# Binder variants against a Rap1a immunity protein

The target is a Rap1a immunity protein domain-containing protein from Yersiniaceae.

Target sequence: MIKQVSFLAALLFSSMANAGFYSGSGLLAESGGYVKNKSGEATVAEALNGGMFMGYVAGVFDTYSMQGNRNICPAAGMSIGVAADAVMQYLNEHPEQLHYSAPSVIMLALSAAYPCVRH

Starting minibinder sequence: SKEEEIRSLLREMRRLNARAIASEDPEEVVRLAQEAEKLLIKVAEVAKEAFESGLDPVKTRFYLGVAEGYYEFTRQGAIERVAEALARSS

Co-folded model of the target and the binder:
Amino acid sequence: MIKQVSFLAALLFSSMANAGFYSGSGLLAESGGYVKNKSGEATVAEALNGGMFMGYVAGVFDTYSMQGNRNICPAAGMSIGVAADAVMQYLNEHPEQLHYSAPSVIMLALSAAYPCVRH
Amino acid sequence: SKEEEIRSLLREMRRLNARAIASEDPEEVVRLAQEAEKLLIKVAEVAKEAFESGLDPVKTRFYLGVAEGYYEFTRQGAIERVAEALARSS
Repeated sequence: MIKQVSFLAALLFSSMANAGFYSGSGLLAESGGYVKNKSGEATVAEALNGGMFMGYVAGVFDTYSMQGNRNICPAAGMSIGVAADAVMQYLNEHPEQLHYSAPSVIMLALSAAYPCVRH
Repeated sequence: SKEEEIRSLLREMRRLNARAIASEDPEEVVRLAQEAEKLLIKVAEVAKEAFESGLDPVKTRFYLGVAEGYYEFTRQGAIERVAEALARSS
């Protein structure tokens, strides 16, 4: 018991050394490149950030789907681009949540944009 | 190709993530998170090689972003399983 708890704690600290690459603030910053990328006005750096932003949203969304998430109910035709748009809009509308982790903000954004409603 | 190698690494990271989601064993999920971290590093390395070989740099960053999304959840699963185990032992 004690050895197992100490081992798990040590592994947690060791394996989490690089955790938290993205907060809502970092995600918002990268979303600016996504917008300019869509308009064809992005610098090289902005285009790369836009690619990163889209990929991250895709990976997080795919994972929520694998978990059997009941808070996001996408409509037919939802794409990574539509999801990315929703996340970007949410971040701009909720500056008070930019200190949350990026996966949490993505969940909140997609749940708000694609709520599970009874119709 | 380097792009095929990246996609193969991403499939493996997705499998680790799915295993972590299904697991209730904190030691297993921590091990899966450590393995996912190694794969993330490898994705970054192969993506750099793919860029040097002419793959669209925006696409290489897209792939790296997907890998980071998967890793974030494998890491989060490890934190959650350990926290649950500590709560039960208190």

All structures and binding effects here are computed predictions, which only experiments could confirm.

## The binder's third helix and its neighbors

With the starting design as the reference, what do G65S and L86I do in the binder's third helix, where Gly65 makes a backbone hydrogen bond with target Tyr56 and Leu86 touches target Val5? Computed binding goes down sharply, and no reliable complex emerges. Serine may crowd the close approach of the backbones, though its effect cannot be separated from that of Ile86.

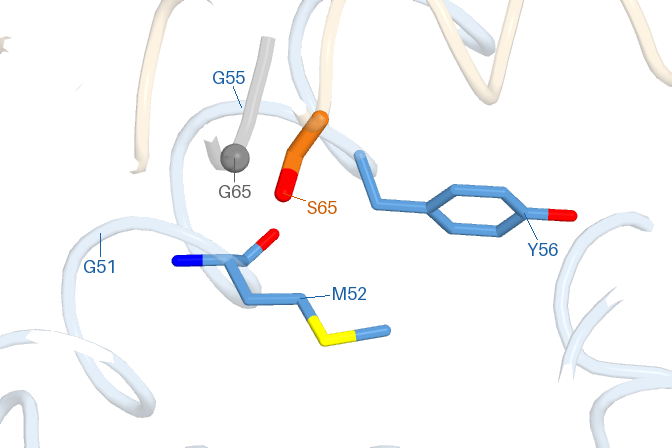
G65S is shown with the old residue in gray, the new one in orange, and target Gly51, Met52, Gly55 and Tyr56 in blue. Only one of the repeated predictions is pictured each time, with dashes for its possible hydrogen bonds; some don't hold up in repeat predictions, and the text doesn't count them.

Binder Glu68 lies against target Phe21, Met52 and Tyr56, while binder Tyr70 touches target Gly59 and hydrogen-bonds to Asp62. How do E68D and Y70R fare? The pair is predicted to weaken binding. Asp68 hydrogen-bonds to target Tyr56 and the Phe21 backbone, and Arg70 forms a salt bridge with target Asp62. However, the binder shifts: its Arg14 loses a salt bridge to that same aspartate, and its Asn17 loses a hydrogen bond to target Thr63. The new bonds may not repay these losses.

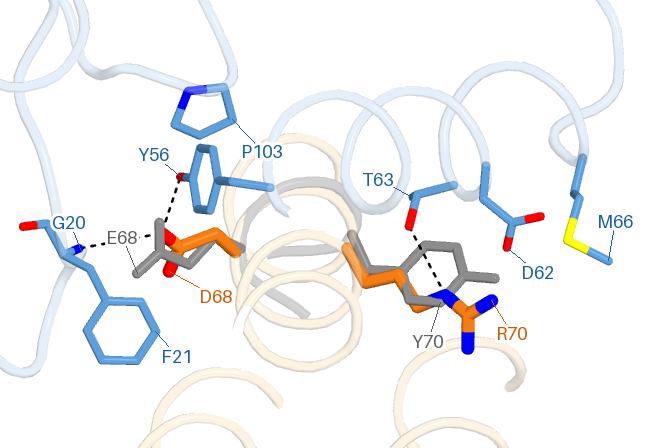
E68D and Y70R appear near target Phe21, Tyr56, Asp62 and Thr63, with the old binder overlaid on the new pose.

In the first helix, binder Asn17 hydrogen-bonds to target Thr63 and touches Met66. What follows from N17H? This variant is expected to be a much weaker binder. Histidine touches both target residues but lacks the hydrogen bond, perhaps because its rigid, polar ring cannot adopt the amide's geometry.

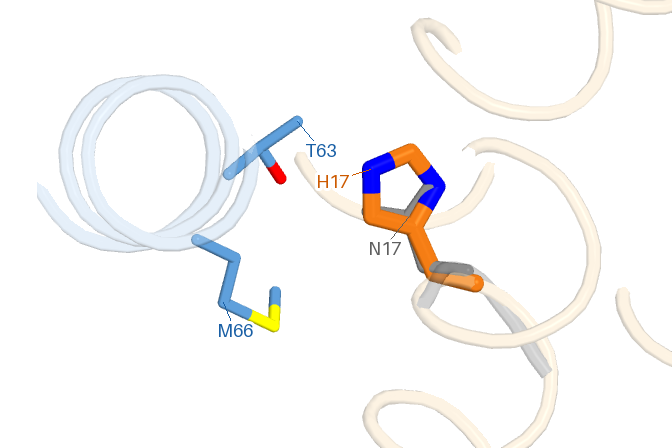
N17H is shown beside target Thr63 and Met66.

Does S89A matter near the binder's C terminus, where Ser89 has no lasting target contact? It is predicted to be tolerated, with essentially no change. Alanine also stays free of the target, which probably explains why, and the reference is kept.

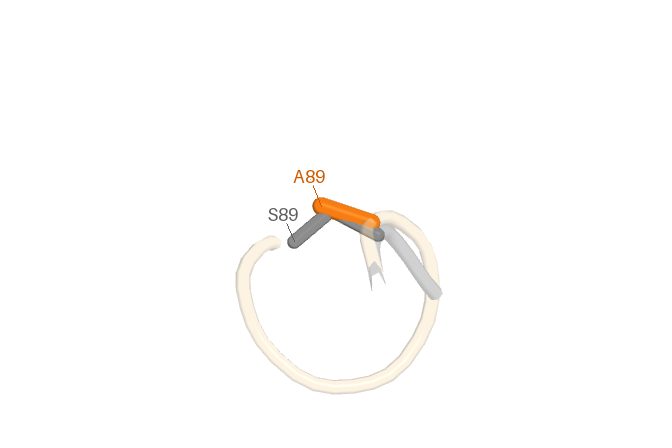
S89A is shown with no target residue near enough to draw.

## Facing the target's glycine-rich helix

What if G65A alone adds a methyl group where binder Gly65 bonds to the backbone of target Tyr56? It is predicted to impair binding severely, leaving no dependable binding arrangement. In this reference, the helices seem to sit too close for even a small side chain.

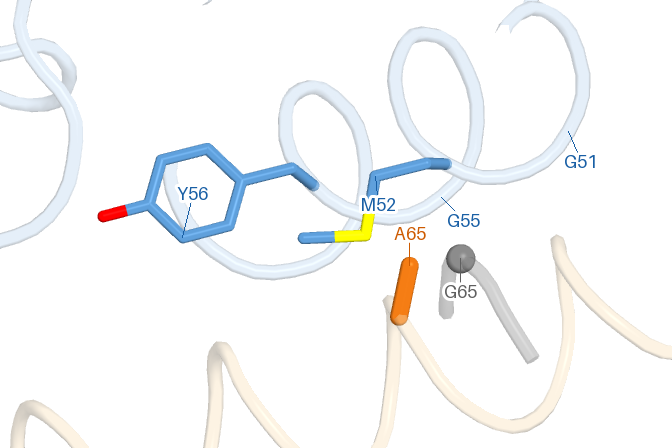
G65A is drawn with target Gly51, Met52, Gly55 and Tyr56.

How does an aromatic ring, G65F, fare in place of that same glycine beside target Tyr56? Computed binding goes far down, and the binder cannot be placed with confidence. Aromatic rings can stack together, but this one probably has no room.

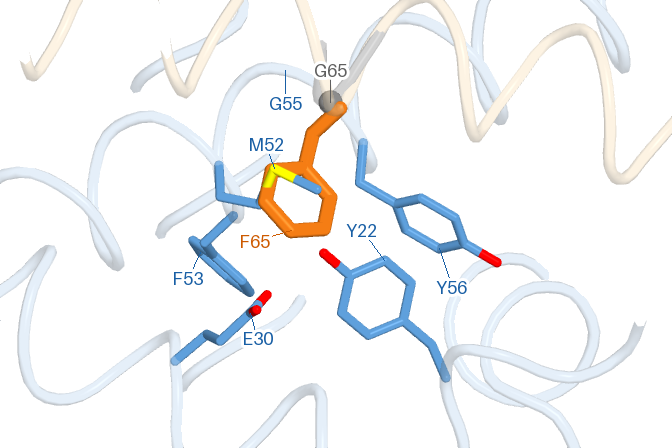
G65F is overlaid on the reference pose near target Tyr22, Met52, Phe53 and Tyr56.

Binder Gly69 only grazes target Tyr56, Gly59, Val60 and Thr63. What happens when G69V is paired with S89A at the unengaged tip? The variant is predicted to strengthen binding and becomes the reference, with both substitutions carried forward.

Val69 nestles against target Tyr56, Gly59 and Val60, while Ala89 merely brushes target Ile2. Since S89A alone changes little, valine is the likely cause, filling the hollow over target Gly59 with nonpolar surface. Contacts also change elsewhere: binder Phe51, Pro57 and Phe62 reach target Val44, Ala47 and Gly51, respectively, and binder Val66 loses its backbone hydrogen bond with target Gly55.

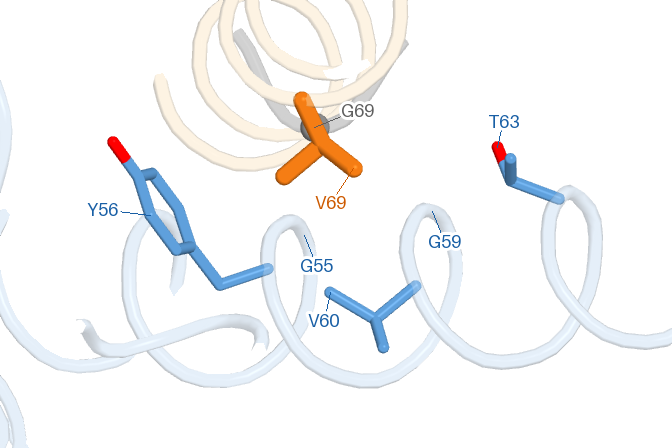
G69V is shown among target Gly55, Tyr56, Gly59, Val60 and Thr63.

In this reference, binder Gly65 only skims target Met52, Gly55 and Tyr56. What does G65A do here? It is predicted to improve binding and joins the reference. Ala65 rests against target Met52 and Gly55. Val69 has plausibly reseated the helix, opening a methyl-sized gap, so the same substitution has opposite predicted effects in different backgrounds.

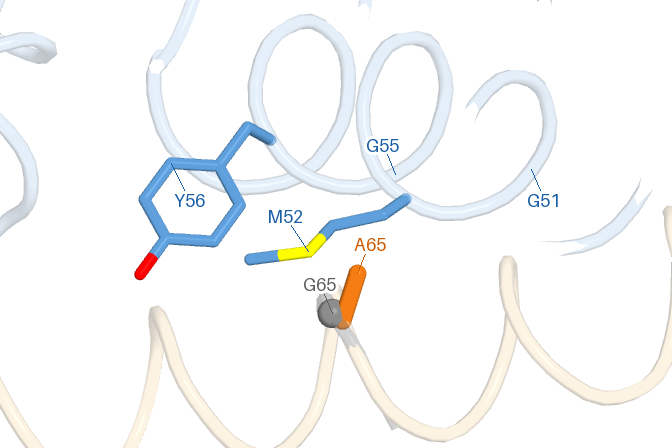
G65A appears opposite target Gly51, Met52, Gly55 and Tyr56.

Binder Val30, in the second helix, touches target Leu11, and binder Arg61, in the third, lies along target Leu48, Gly51 and Met52. What comes of V30I with R61N? Computed binding holds about level, and neither is kept. Ile30 meets target Leu8 instead, while Asn61 retains arginine's neighbors and hydrogen-bonds to the backbone of target Leu48. Gains and losses elsewhere may cancel.

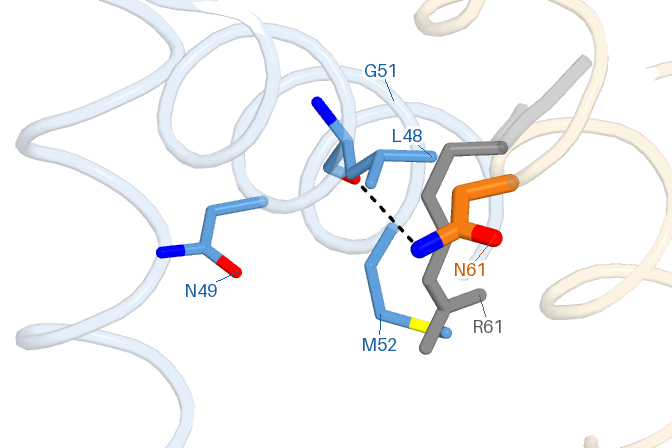
R61N is shown with target Leu48, Asn49, Gly51 and Met52.

What about A65L with Y71T, given that binder Ala65 sits against target Met52 and Gly55, and binder Tyr71 scarcely reaches target Met16 and Ala19? The pair is predicted to be very damaging, and no convincing complex forms. Leucine probably overfills the space that holds alanine, although Thr71 may contribute.

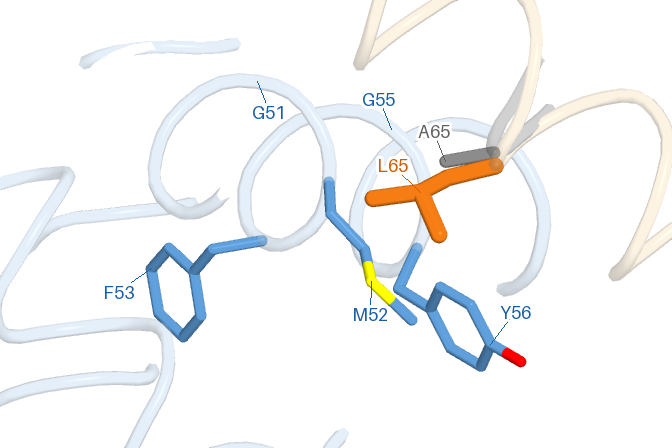
A65L is overlaid on the reference pose beside target Gly51, Met52, Gly55 and Tyr56.

A65W replaces the same alanine, while R75I replaces a binder arginine that rests on target Met16 and Ala19. How does this combination compare? It is expected to be a far weaker binder, with no trustworthy placement on the target. Tryptophan's bulk is the likely problem, in line with the other large residues at 65, but R75I is not tested separately.

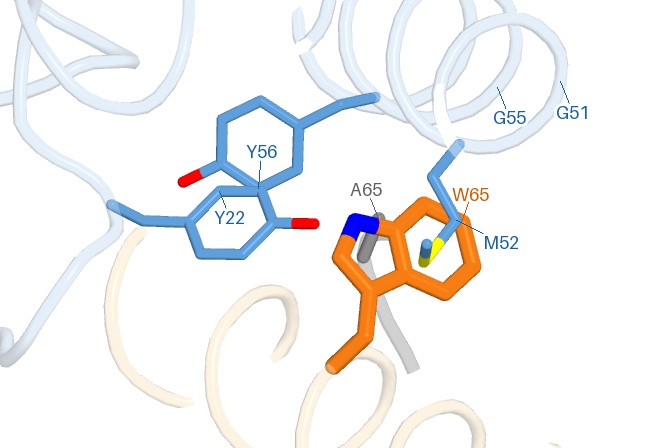
A65W is drawn near target Tyr22, Met52, Gly55 and Tyr56.

## Around the central contact

Late in the third helix, binder Val82 touches target Leu8 and Leu12. Does lengthening it with V82L make a difference? Computed binding hardly moves, and the reference stands. Leu82 has no persistent target contact, and binder Arg75 lets go of target Ala19, suggesting that these outlying contacts contribute little.

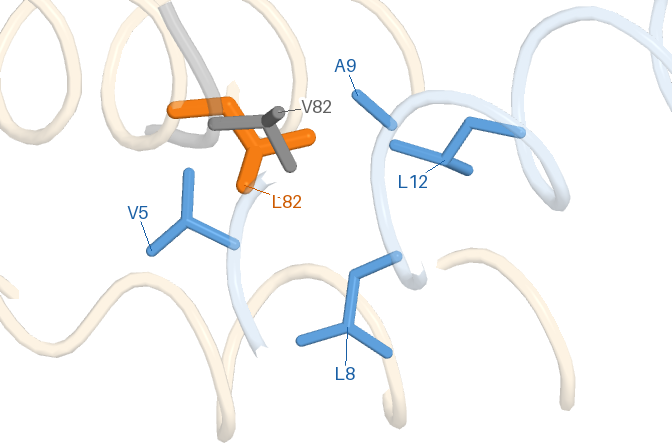
V82L is shown with target Val5, Leu8, Ala9 and Leu12.

How do R61T and V66I fare, where binder Arg61 lines target Leu48, Gly51 and Met52, and binder Val66 covers target Gly55? They are predicted to be tolerated without clear gain and are not retained. Thr61 keeps those neighbors and hydrogen-bonds to the backbones of target Leu48 and Met52, while Ile66 still covers target Gly55. The added bonds may only repay the cost of shedding water.

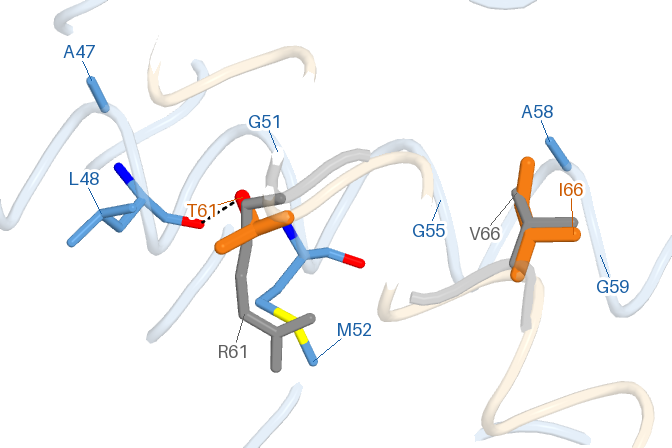
R61T and V66I appear along target Leu48, Gly51, Met52 and Gly55.

Binder Phe62 spreads over target Gly51, Met54, Gly55 and Ala58. What is the effect of F62L? Predicted binding stays much the same, and phenylalanine remains in the reference. Leucine loses target Ala58 but reaches the others, so nonpolar coverage seems to matter more than aromaticity.

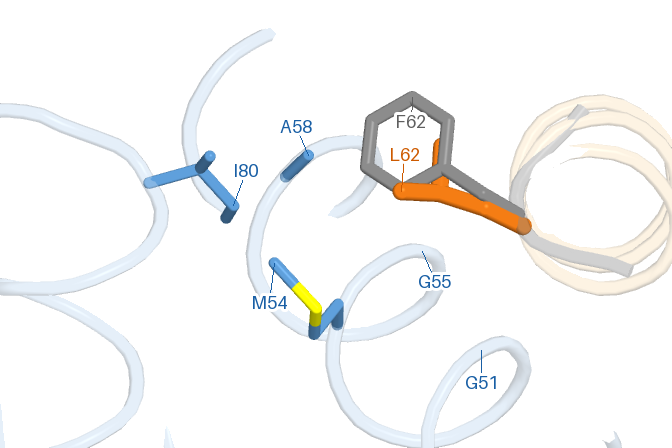
F62L is shown near target Gly51, Met54, Gly55, Ala58 and Ile80.

Binder Glu72 touches target Gly20 and Phe21 and hydrogen-bonds to the Gly20 backbone. What happens when E72G is combined with R61G, replacing the arginine beside target Leu48, Gly51 and Met52? Computed binding goes up, and both substitutions enter the reference.

Gly61 only brushes its old neighbors, and Gly72 just grazes target Phe21. Binder Phe62 gains a backbone hydrogen bond with target Gly51, while binder Val82 and Leu86 lose touch with target Leu12 and Val5. Removing long, charged side chains may let the helix settle more easily, but the contacts do not fully explain the gain, and neither substitution can be credited alone.

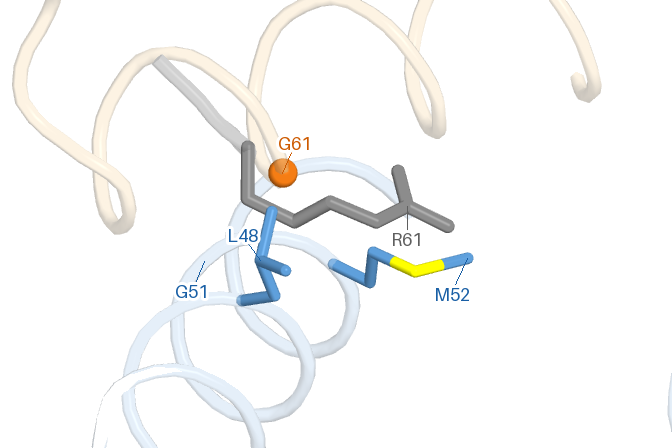
R61G is drawn beside target Leu48, Gly51 and Met52.

What do N17M and L40P do, when binder Asn17 hydrogen-bonds to target Thr63 and binder Leu40, in the second helix, has no regular target contact? Computed binding is about unchanged, so neither is adopted. Met17 lies against target Thr63 and Met66, where its flexible, nonpolar chain may offset the lost bond in a way histidine cannot. Pro40 remains unengaged, though proline generally risks disrupting a helix.

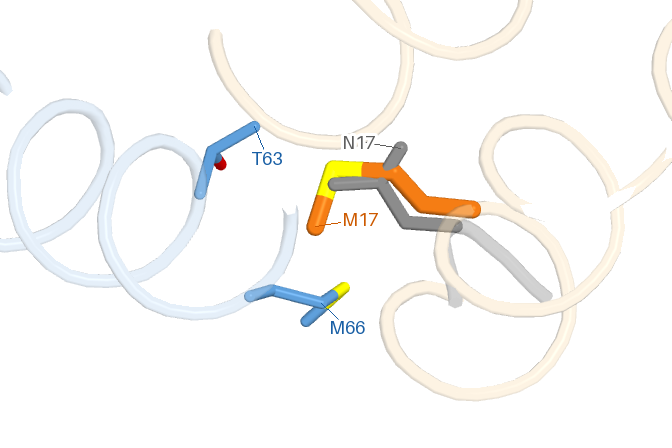
N17M is shown next to target Thr63 and Met66.

## What the target wants from a binder

The best design overall carries R61G, G65A, G69V, E72G and S89A. Its interface is modelled with confidence, and it is predicted to bind far more strongly than the starting design.

Its sequence: SKEEEIRSLLREMRRLNARAIASEDPEEVVRLAQEAEKLLIKVAEVAKEAFESGLDPVKTGFYLAVAEVYYGFTRQGAIERVAEALARAS

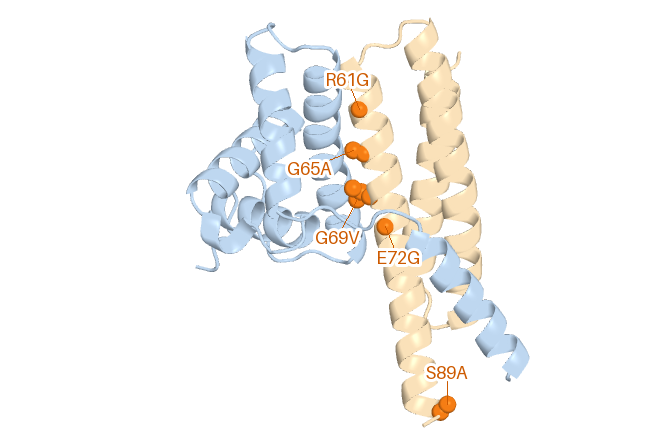
The whole complex shows the target in pale blue and the binder in pale orange, with side chains that differ from the start as orange spheres.

The predictions favor a binder helix fitted closely against target Gly51, Gly55 and Gly59. On the binder, that means valine at 69, a sizeable hydrophobic residue such as phenylalanine or leucine at 62, and a tiny one at 65: glycine, or preferably alanine once Val69 is present. Glycines at 61 and 72 are favored as a pair.

Around this center, the best design keeps binder Phe73 against target Val60 and Pro103, binder Arg14 and Tyr70 bonded to target Asp62, and binder Asn17 bonded to target Thr63. The predictions argue against bulk at binder position 65, histidine at 17, and E68D with Y70R, whose new polar bonds come at the expense of existing ones.